Client: The target is a Streptomyces protein of peptidase inhibitor family I36: MSKARLAGTVAAVAAAVALGCGTGTEAQAAAPTSPSAVSPQVTSCPAASGYACFWVNSYRGGTMGKVSGDNPDFRYVHNTSGCTEYPGSWNDCISSVENQGTQCTVFFYSDAQYLGTRHSLSIGDRVNDFSLPSSQGGYNDPNFNDAISSNSWC

The starting nanobody is: QVKLQESGGGLVQPGGSLRLSCASSVPLSSIIGMGWYRQAPGKQRELVAGITLGDSTAYADSVKGRFTISRDDAKNTVFLQMNSLTTEDTAVYYCNAVRKLGGRHSDYWGQGTQVTVSS

The predicted pose of the binder on its target:
């Protein structure tokens, strides 16, 4: 019936290699000006909608999903196509989040059943990149990328 | 402060069974999620089984069908029944609970109980 999220989420981790530091310096000197096809728009989380929204990629990139209640196992959250690495669900593929709930803080967890590493998000707030320091709007937790497996509200 | 007391670990032969208990010093009605993690030597700690206040359960794929998590609210205790044990189940098993009180979340861990499966 229900599926346990396993193991993997843990140290999955340190691959902190993605820590933007490198990217910032690579001097994309390359070809910045490909006209156009810059895909500037993101799917917006409707303001004050009562939803917590989430995206496959950082900075609200890619497909967006949303929830309005508690979900103990994101393998069963199917309100859109989900992530590319696990089509049909939102387990372990979320890289940015936004709280447009109207009542309270939302909590995200790295394991099913409200277990594992937990991070919170106040009404109206967004985290574009989990690896950023909290002073820059992140969680200082690169291991939380692609790890969210459950949510609850305050 | 919540205290979690684990018991029931020990040495067992392959194919045998053990029942782990985790007694909570507070009512389980204040604990939104509770479960068992395990850590084998040289490996990362992994969730084995979890249960929510609403009785939703989840299991690691490697134990599904062999392990059963349950709770007894009158005893403030969560159990892990472990059947058909193999040497791959050898690990320290930790009880974990997330308590929600007044909108705040708190995490509690037991000290761990050793399970050793060997012939």
């Amino acid at each position: 019936m229900s599926k346990a999220r396993l193991a993997g989420t843990v140290a999955a981790v340190a691959a902190a290699v993605a820590l933007g530091c490198g990217t910032g310096t690579e001097a994309q000197a390359a070809a910045p000006t490909s006209p156009s096809a810059v895909s500037p728009q993101v799917t917006s989380c409707p303001a004050a909608s009562g939803y917590a929204c989430f995206w496959v990629n950082s900075y609200r990139g890619g497909t967006m999903g949303k929830v309005s209640g508690d979900n103990p196992d994101f393998r069963y959250v199917h309100n859109t196509s989900g992530c590319t690495e696990y089509p049909g669900s939102w387990n372990d593929c979320i890289s940015s989040v936004e709280n447009q709930g109207t009542q309270c803080t939302v909590f995200f967890y790295s394991d099913a059943q409200y277990l594992g590493t937990r991070h919170s998000l106040s009404i109206g707030d967004r985290v574009n990149d989990f690896s950023l320091p909290s002073s820059q709007g992140g969680y200082n937790d690169p291991n939380f990328n692609d790890a969210i497996s459950s949510n609850s509200w305050c | 402060q919540v205290k979690l007391q684990e018991s029931g670990g020990g040495l067992v032969q392959p194919g045998g069974s053990l029942r782990l208990s985790c007694a909570s010093s507070v009512p389980l009605s204040s604990i939104i999620g509770m479960g068992w993690y395990r850590q084998a030597p040289g490996k990362q700690r992994e969730l084995v089984a979890g249960i929510t206040l609403g009785d939703s359960t989840a299991y690691a794929d490697s134990v599904k069908g062999r392990f059963t998590i349950s709770r007894d609210d009158a005893k403030n205790t969560v159990f892990l029944q472990m059947n058909s044990l193999t040497t791959e189940d050898t690990a320290v098993y930790y009880c974990n609970a997330v308590r929600k009180l007044g909108g705040r979340h708190s995490d509690y861990w037991g000290q761990g109980t050793q399970v050793t499966v060997s012939s």

Consultant: All structures and mutation effects here are inferred from computed models of the complex, not measured.

Client: Numbering each chain sequentially, what does Y59H/K100R/D107W do to the nanobody?

Consultant: In CDR3, K100 hydrogen-bonds to the backbone of target W153 and C154, and D107 forms a salt bridge with target R118. Y59 in CDR2 has no stable contact. The mutant is a far poorer predicted binder, with no reliable pose. Tryptophan cannot keep the salt bridge, which may contribute.

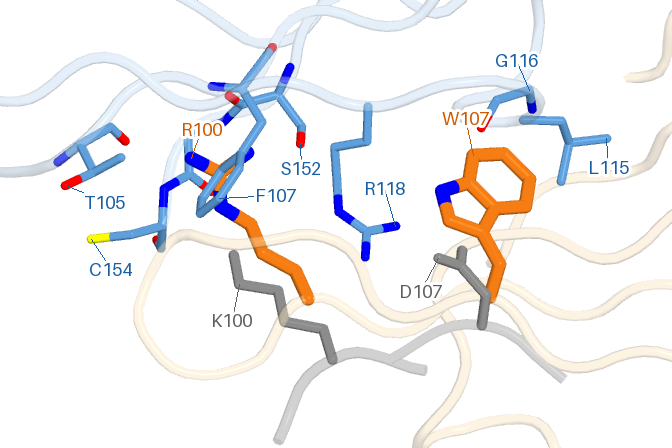
K100R/D107W overlaid on the earlier pose near target R118, W153 and C154, with old side chains gray, new ones orange and target residues blue. Dashes in these pictures mark polar contacts in a single prediction; the text goes by what most predictions agree on, which may be fewer bonds.

Client: What about T52Y/V98I/G103S?

Consultant: T52 in CDR2 rests against target Q113 and Y114. In CDR3, V98 grazes target Y114, L115 and R118, and G103 grazes target F107. Predicted binding falls sharply, and the model cannot place the nanobody with confidence. Tyrosine may fit poorly where the small threonine sits.

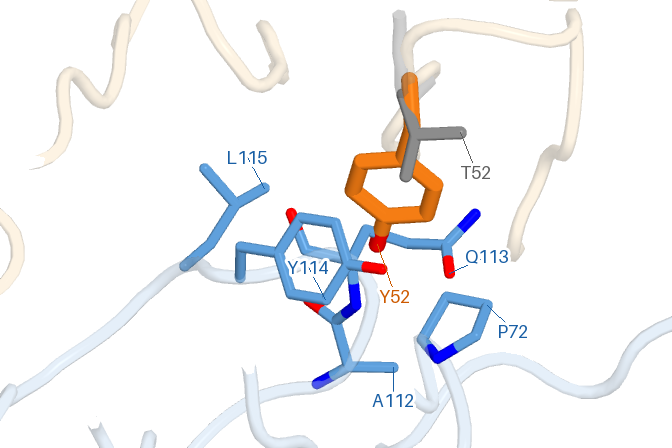
T52Y overlaid on the earlier pose beside target Q113 and Y114.

Client: And T52Q/A58P/S106A?

Consultant: Like T52, A58 lies against target Q113, while S106 brushes target R118. This mutant comes out far behind in the prediction, without a dependable pose. Proline removes a backbone NH and could distort the CDR2 strand, though the loss of T52 is also suspect.

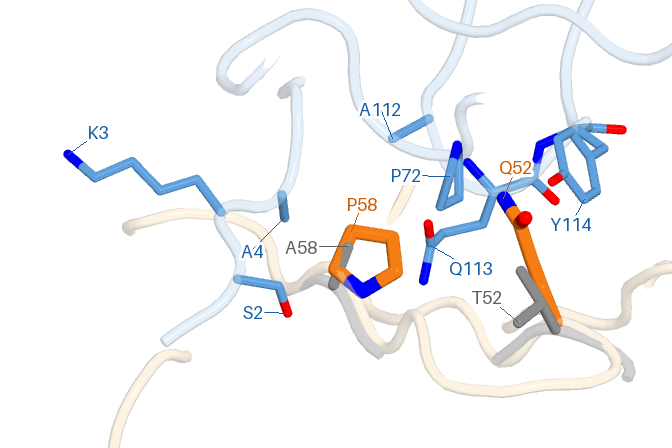
T52Q/A58P overlaid on the earlier pose near target Q113 and Y114.

Client: How does M34V/S56N/D107S fare?

Consultant: M34 in CDR1 skims target L115. S56 in CDR2 touches target P72 and hydrogen-bonds to target Q113, and D107 pairs with target R118. The mutant is predicted to bind much more weakly, and its placement is uncertain. It alters polar contacts in both CDR2 and CDR3, and either could matter.

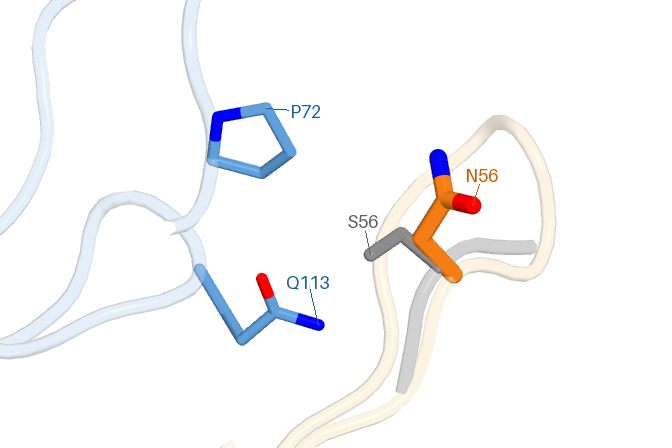
S56N overlaid on the earlier pose beside target P72 and Q113.

Client: What happens with I32W/G35L/T57Y?

Consultant: I32 in CDR1 leans on target Y114. G35 only just reaches target L115, as T57 does target Q113. The combination is predicted to diminish binding greatly, leaving no trustworthy pose. Every side chain grows, so crowding is plausible, especially where glycine had none.

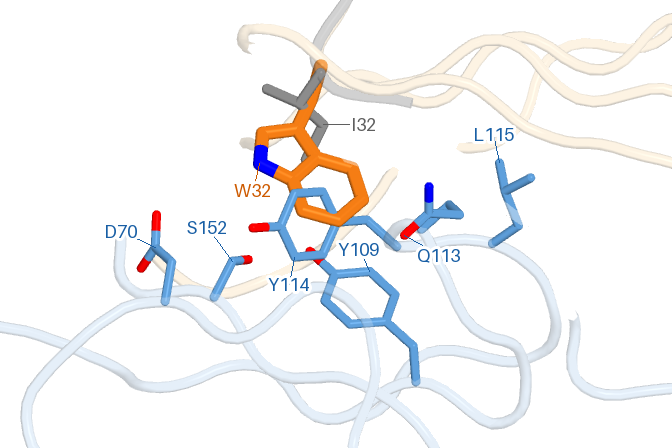
I32W overlaid on the earlier pose near target D70, Y114 and S152.

Client: And S56N/V98N/D107S?

Consultant: The starting design is still the reference, with S56 bonding to target Q113, V98 grazing the target's Y114 region and D107 pairing with target R118. Predicted binding is reduced, and no clear pose emerges. S56N/D107S has now appeared in two losing mutants, so this says little about V98N itself.

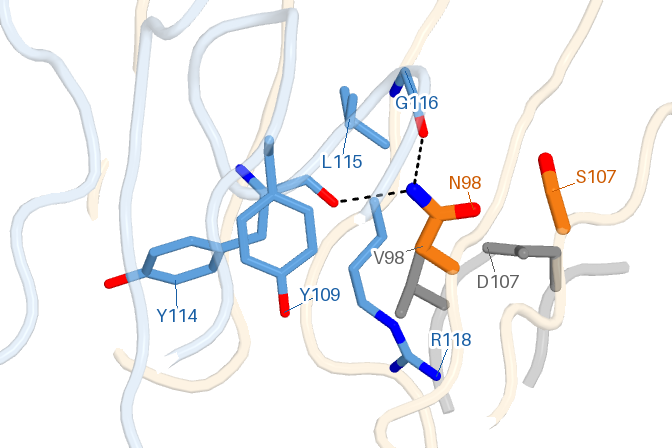
V98N/D107S near target Y114, L115 and R118.

Client: What does I32Y/S56D/V98N give?

Consultant: It replaces I32 against target Y114, S56 against target P72 and Q113, and the lightly engaged V98. The mutant is a better predicted binder and becomes the best design so far. Y32 keeps the Y114 contact, reaches target S152 and hydrogen-bonds to target D70. N98 bonds to the backbone of target Y114. D56 retains the P72 contact and its backbone bond to Q113, but loses serine's additional bond. The new polar contacts at 32 and 98 probably help, though neither is tested alone.

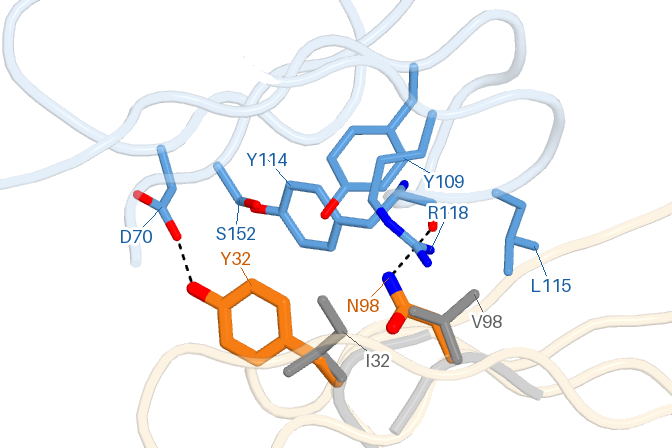
I32Y/V98N beside target D70, Y114 and S152.

Client: Building on that, what about G35L/D56W/Y59H?

Consultant: G35 sits near target L115, D56 meets target P72 and Q113, and Y59 brushes target R75. The mutant is predicted to bind far more weakly, with no settled pose. Leucine at 35 or the large indole at 56 may obstruct the approach to the target loops.

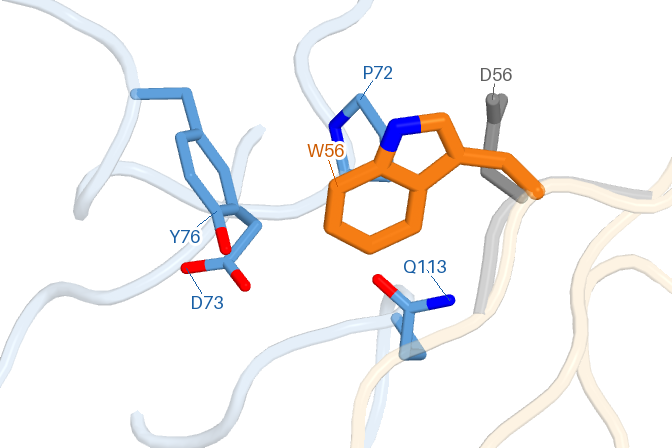
D56W overlaid on the earlier pose near target P72, D73 and Q113.

Client: And G35D/T57H/N98S?

Consultant: G35 and T57 lightly touch target L115 and Q113 respectively, while N98 bonds to the backbone of target Y114. Predicted binding is greatly reduced, and the pose is unresolved. Serine may be too short for that bond, and aspartate would put a charge beside the nonpolar L115.

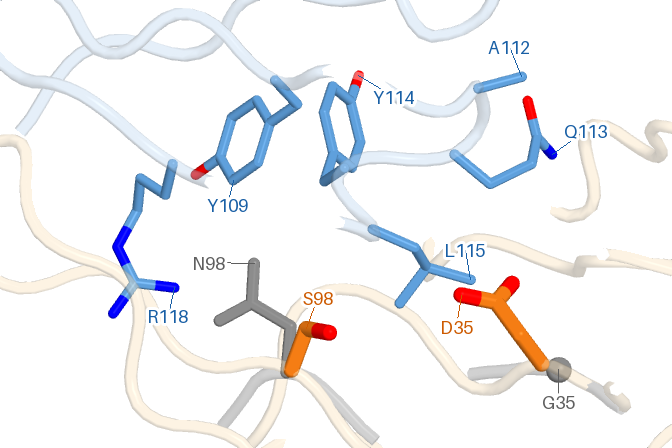
N98S/G35D overlaid on the earlier pose near target Y114 and L115.

Client: How about T52F/G103F/D107Q?

Consultant: T52 contacts target Q113 and Y114, G103 skims target F107 and C154, and D107 pairs with target R118. This is a much poorer predicted binder, with no credible placement. It adds aromatic bulk and removes the charge facing R118, and those effects cannot be separated.

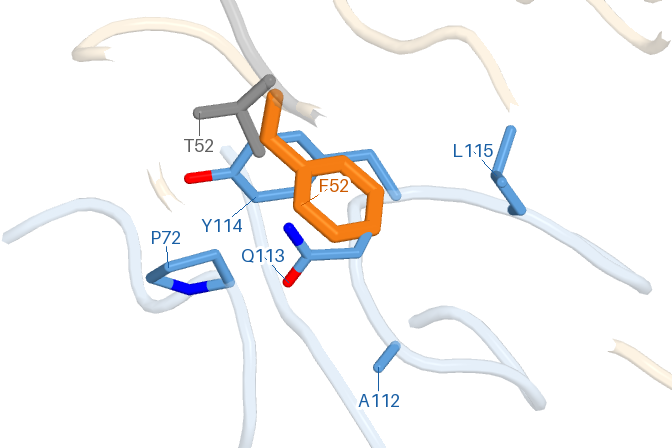
T52F overlaid on the earlier pose beside target Q113 and Y114.

Client: What comes of M34L/N96G/K100F?

Consultant: M34 and the CDR3 residue N96 both graze target L115. K100 bonds to the backbone of target W153 and rests on target C154. The prediction puts this mutant far behind, without a firm pose. Phenylalanine lacks lysine's hydrogen-bonding tip, and glycine may loosen the base of CDR3.

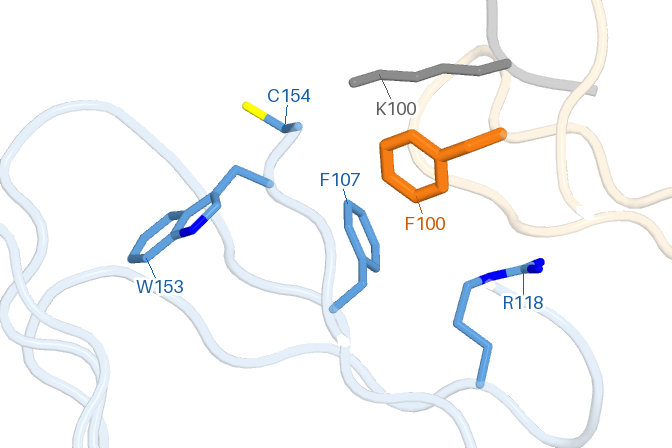
K100F overlaid on the earlier pose near target W153 and C154.

Client: And Y32R/I51S/T52Q?

Consultant: Y32 bonds to target D70 and lies against target Y114 and S152. I51 brushes target Q113, which T52 contacts more closely. These mutations are predicted to diminish binding sharply, and the pose is unreliable. Arginine might pair with D70 but gives up the aromatic ring, while serine at 51 could weaken the nanobody's own packing.

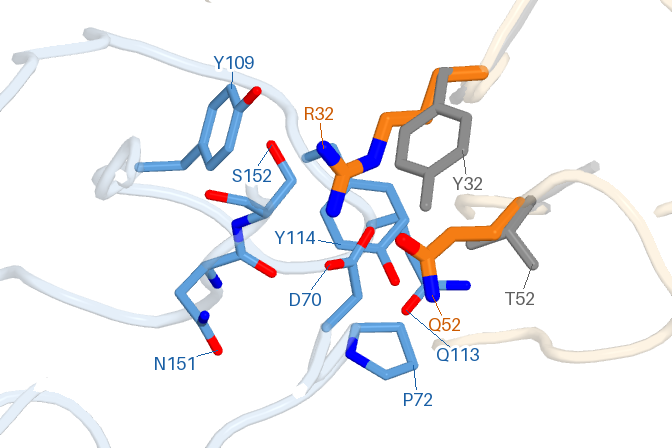
Y32R/T52Q overlaid on the earlier pose near target D70, Q113 and Y114.

Client: What about G35D/D56N/K100L?

Consultant: G35 neighbors target L115, D56 meets target P72 and Q113, and K100 contacts target W153 and C154. Predicted binding drops steeply, with no convincing pose. D56N barely changes shape, yet every mutant with asparagine there falls behind. So does every replacement of G35, perhaps for lack of room, leaving the cause ambiguous.

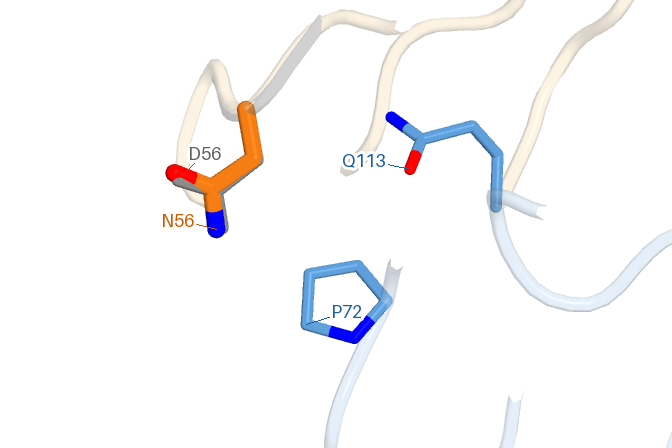
D56N overlaid on the earlier pose beside target P72 and Q113.

Client: How does G33K/T52S/N96D do?

Consultant: G33 in CDR1 skims target Q113 and L115, T52 rests on target Q113 and Y114, and N96 grazes L115. The mutant is a far poorer predicted binder, and its orientation is uncertain. Even the smaller serine at 52 appears in a losing combination, so threonine's particular shape may matter. The new charges near L115 could equally be responsible.

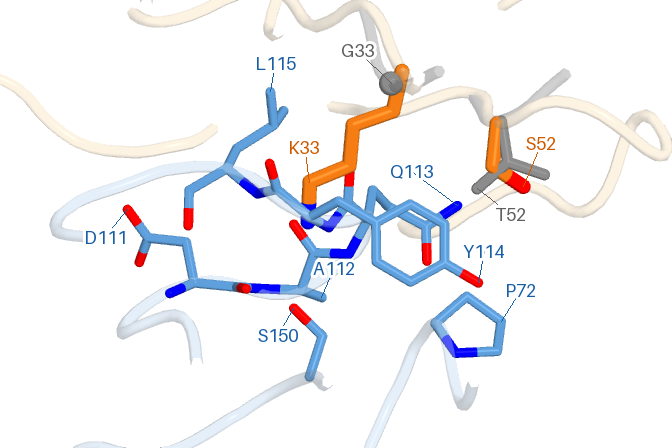
G33K/T52S overlaid on the earlier pose near target Q113, Y114 and L115.

Client: And M34V/R104D/D107L?

Consultant: M34 lightly touches target L115, R104 in CDR3 has no lasting contact, and D107 holds the salt bridge to target R118. The mutant is predicted to bind more tightly and is now the best design so far. D104 takes over the salt bridge, and L107 lies against R118. V34 remains marginal. The nanobody's N96 gains a bond to the backbone of target G116, and N98 settles against target Y114. Its H105 takes over the W153 backbone bond from K100 but stops packing against R118.

The earlier replacements of D107 supplied no substitute acid. Here, moving the charge probably frees position 107 for nonpolar contact while keeping R118 paired.

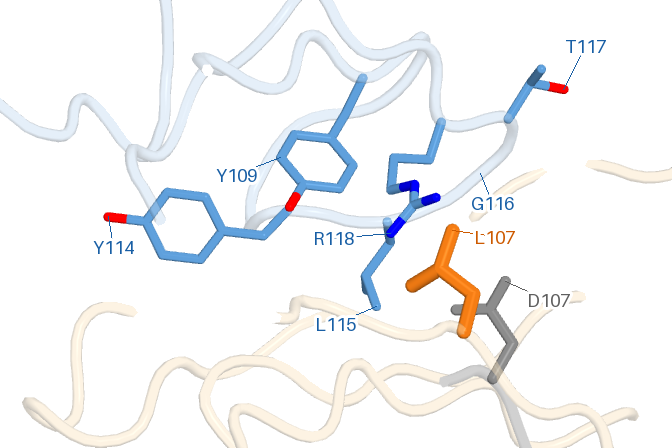
D107L beside target L115, G116 and R118.

Client: With those kept, what does A58L/R99Y/L101Y do?

Consultant: A58 touches target Q113, while R99 and L101 in CDR3 make no consistent contact. Predicted binding is improved, so these mutations are kept too. L58 still rests on Q113, G50 gains a backbone bond to it, and L107 extends to target G116. The nanobody's L47 loses contact with target D111, and its K64 is no longer close to the like-charged target R75. A better seating of CDR2 may be the reason. Neither new tyrosine steadily touches the target, so contacts do not explain their role.

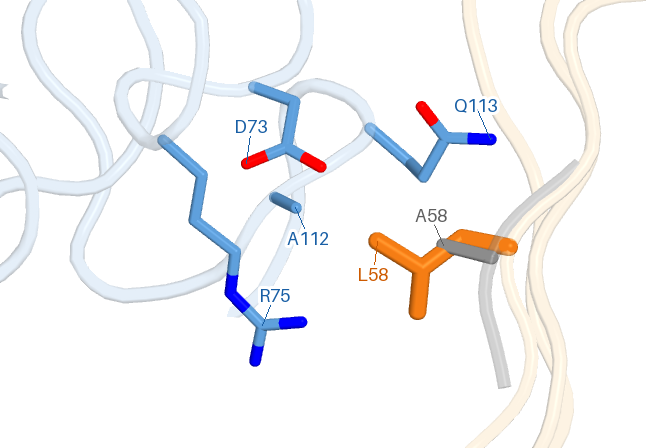
A58L near target R75, A112 and Q113.

Client: Which design is best overall?

Consultant: The one carrying I32Y/M34V/S56D/A58L/V98N/R99Y/L101Y/R104D/D107L. It is a far better predicted binder than the start, with a confidently modelled interface. Its sequence is: QVKLQESGGGLVQPGGSLRLSCASSVPLSSIYGVGWYRQAPGKQRELVAGITLGDDTLYADSVKGRFTISRDDAKNTVFLQMNSLTTEDTAVYYCNANYKYGGDHSLYWGQGTQVTVSS

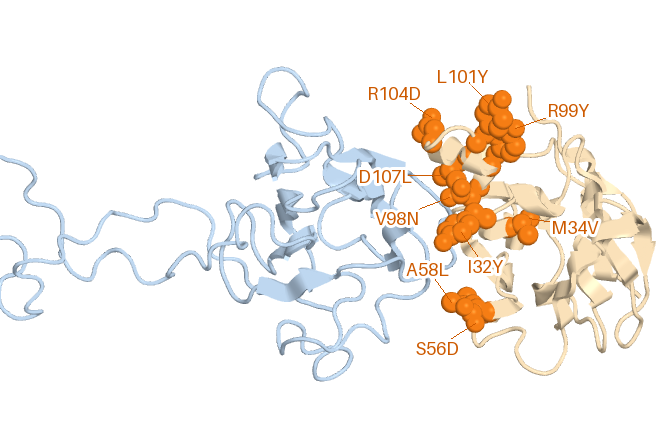
The whole final complex, with the target pale blue, the nanobody pale orange and side chains that differ from the start as orange spheres.

Client: What does this target want from a binder?

Consultant: The predictions favor a close fit along the target's D111 to R118 stretch. On the nanobody, tyrosines at 32 and 37 combine ring packing on target Y114 and L115 with hydrogen bonds to target D70 and D111. G50 and D56 bond to target Q113 through their backbones, while T52 and L58 pack against it. Asparagines at 96 and 98 supply amides for the target's backbone at G116 and Y114. Target R118 suits an acid at 104 with leucine at 107, and H105 bridges R118 and target F107 and S152.

The predictions disfavor combinations that replace T52, add side chains at G33 or G35, put asparagine or tryptophan at 56, or remove the acid facing R118 without supplying another. Replacements of K100 also fare poorly, although its bonds do not persist in the best design. Since the mutations always come in groups, each single-position preference remains an inference.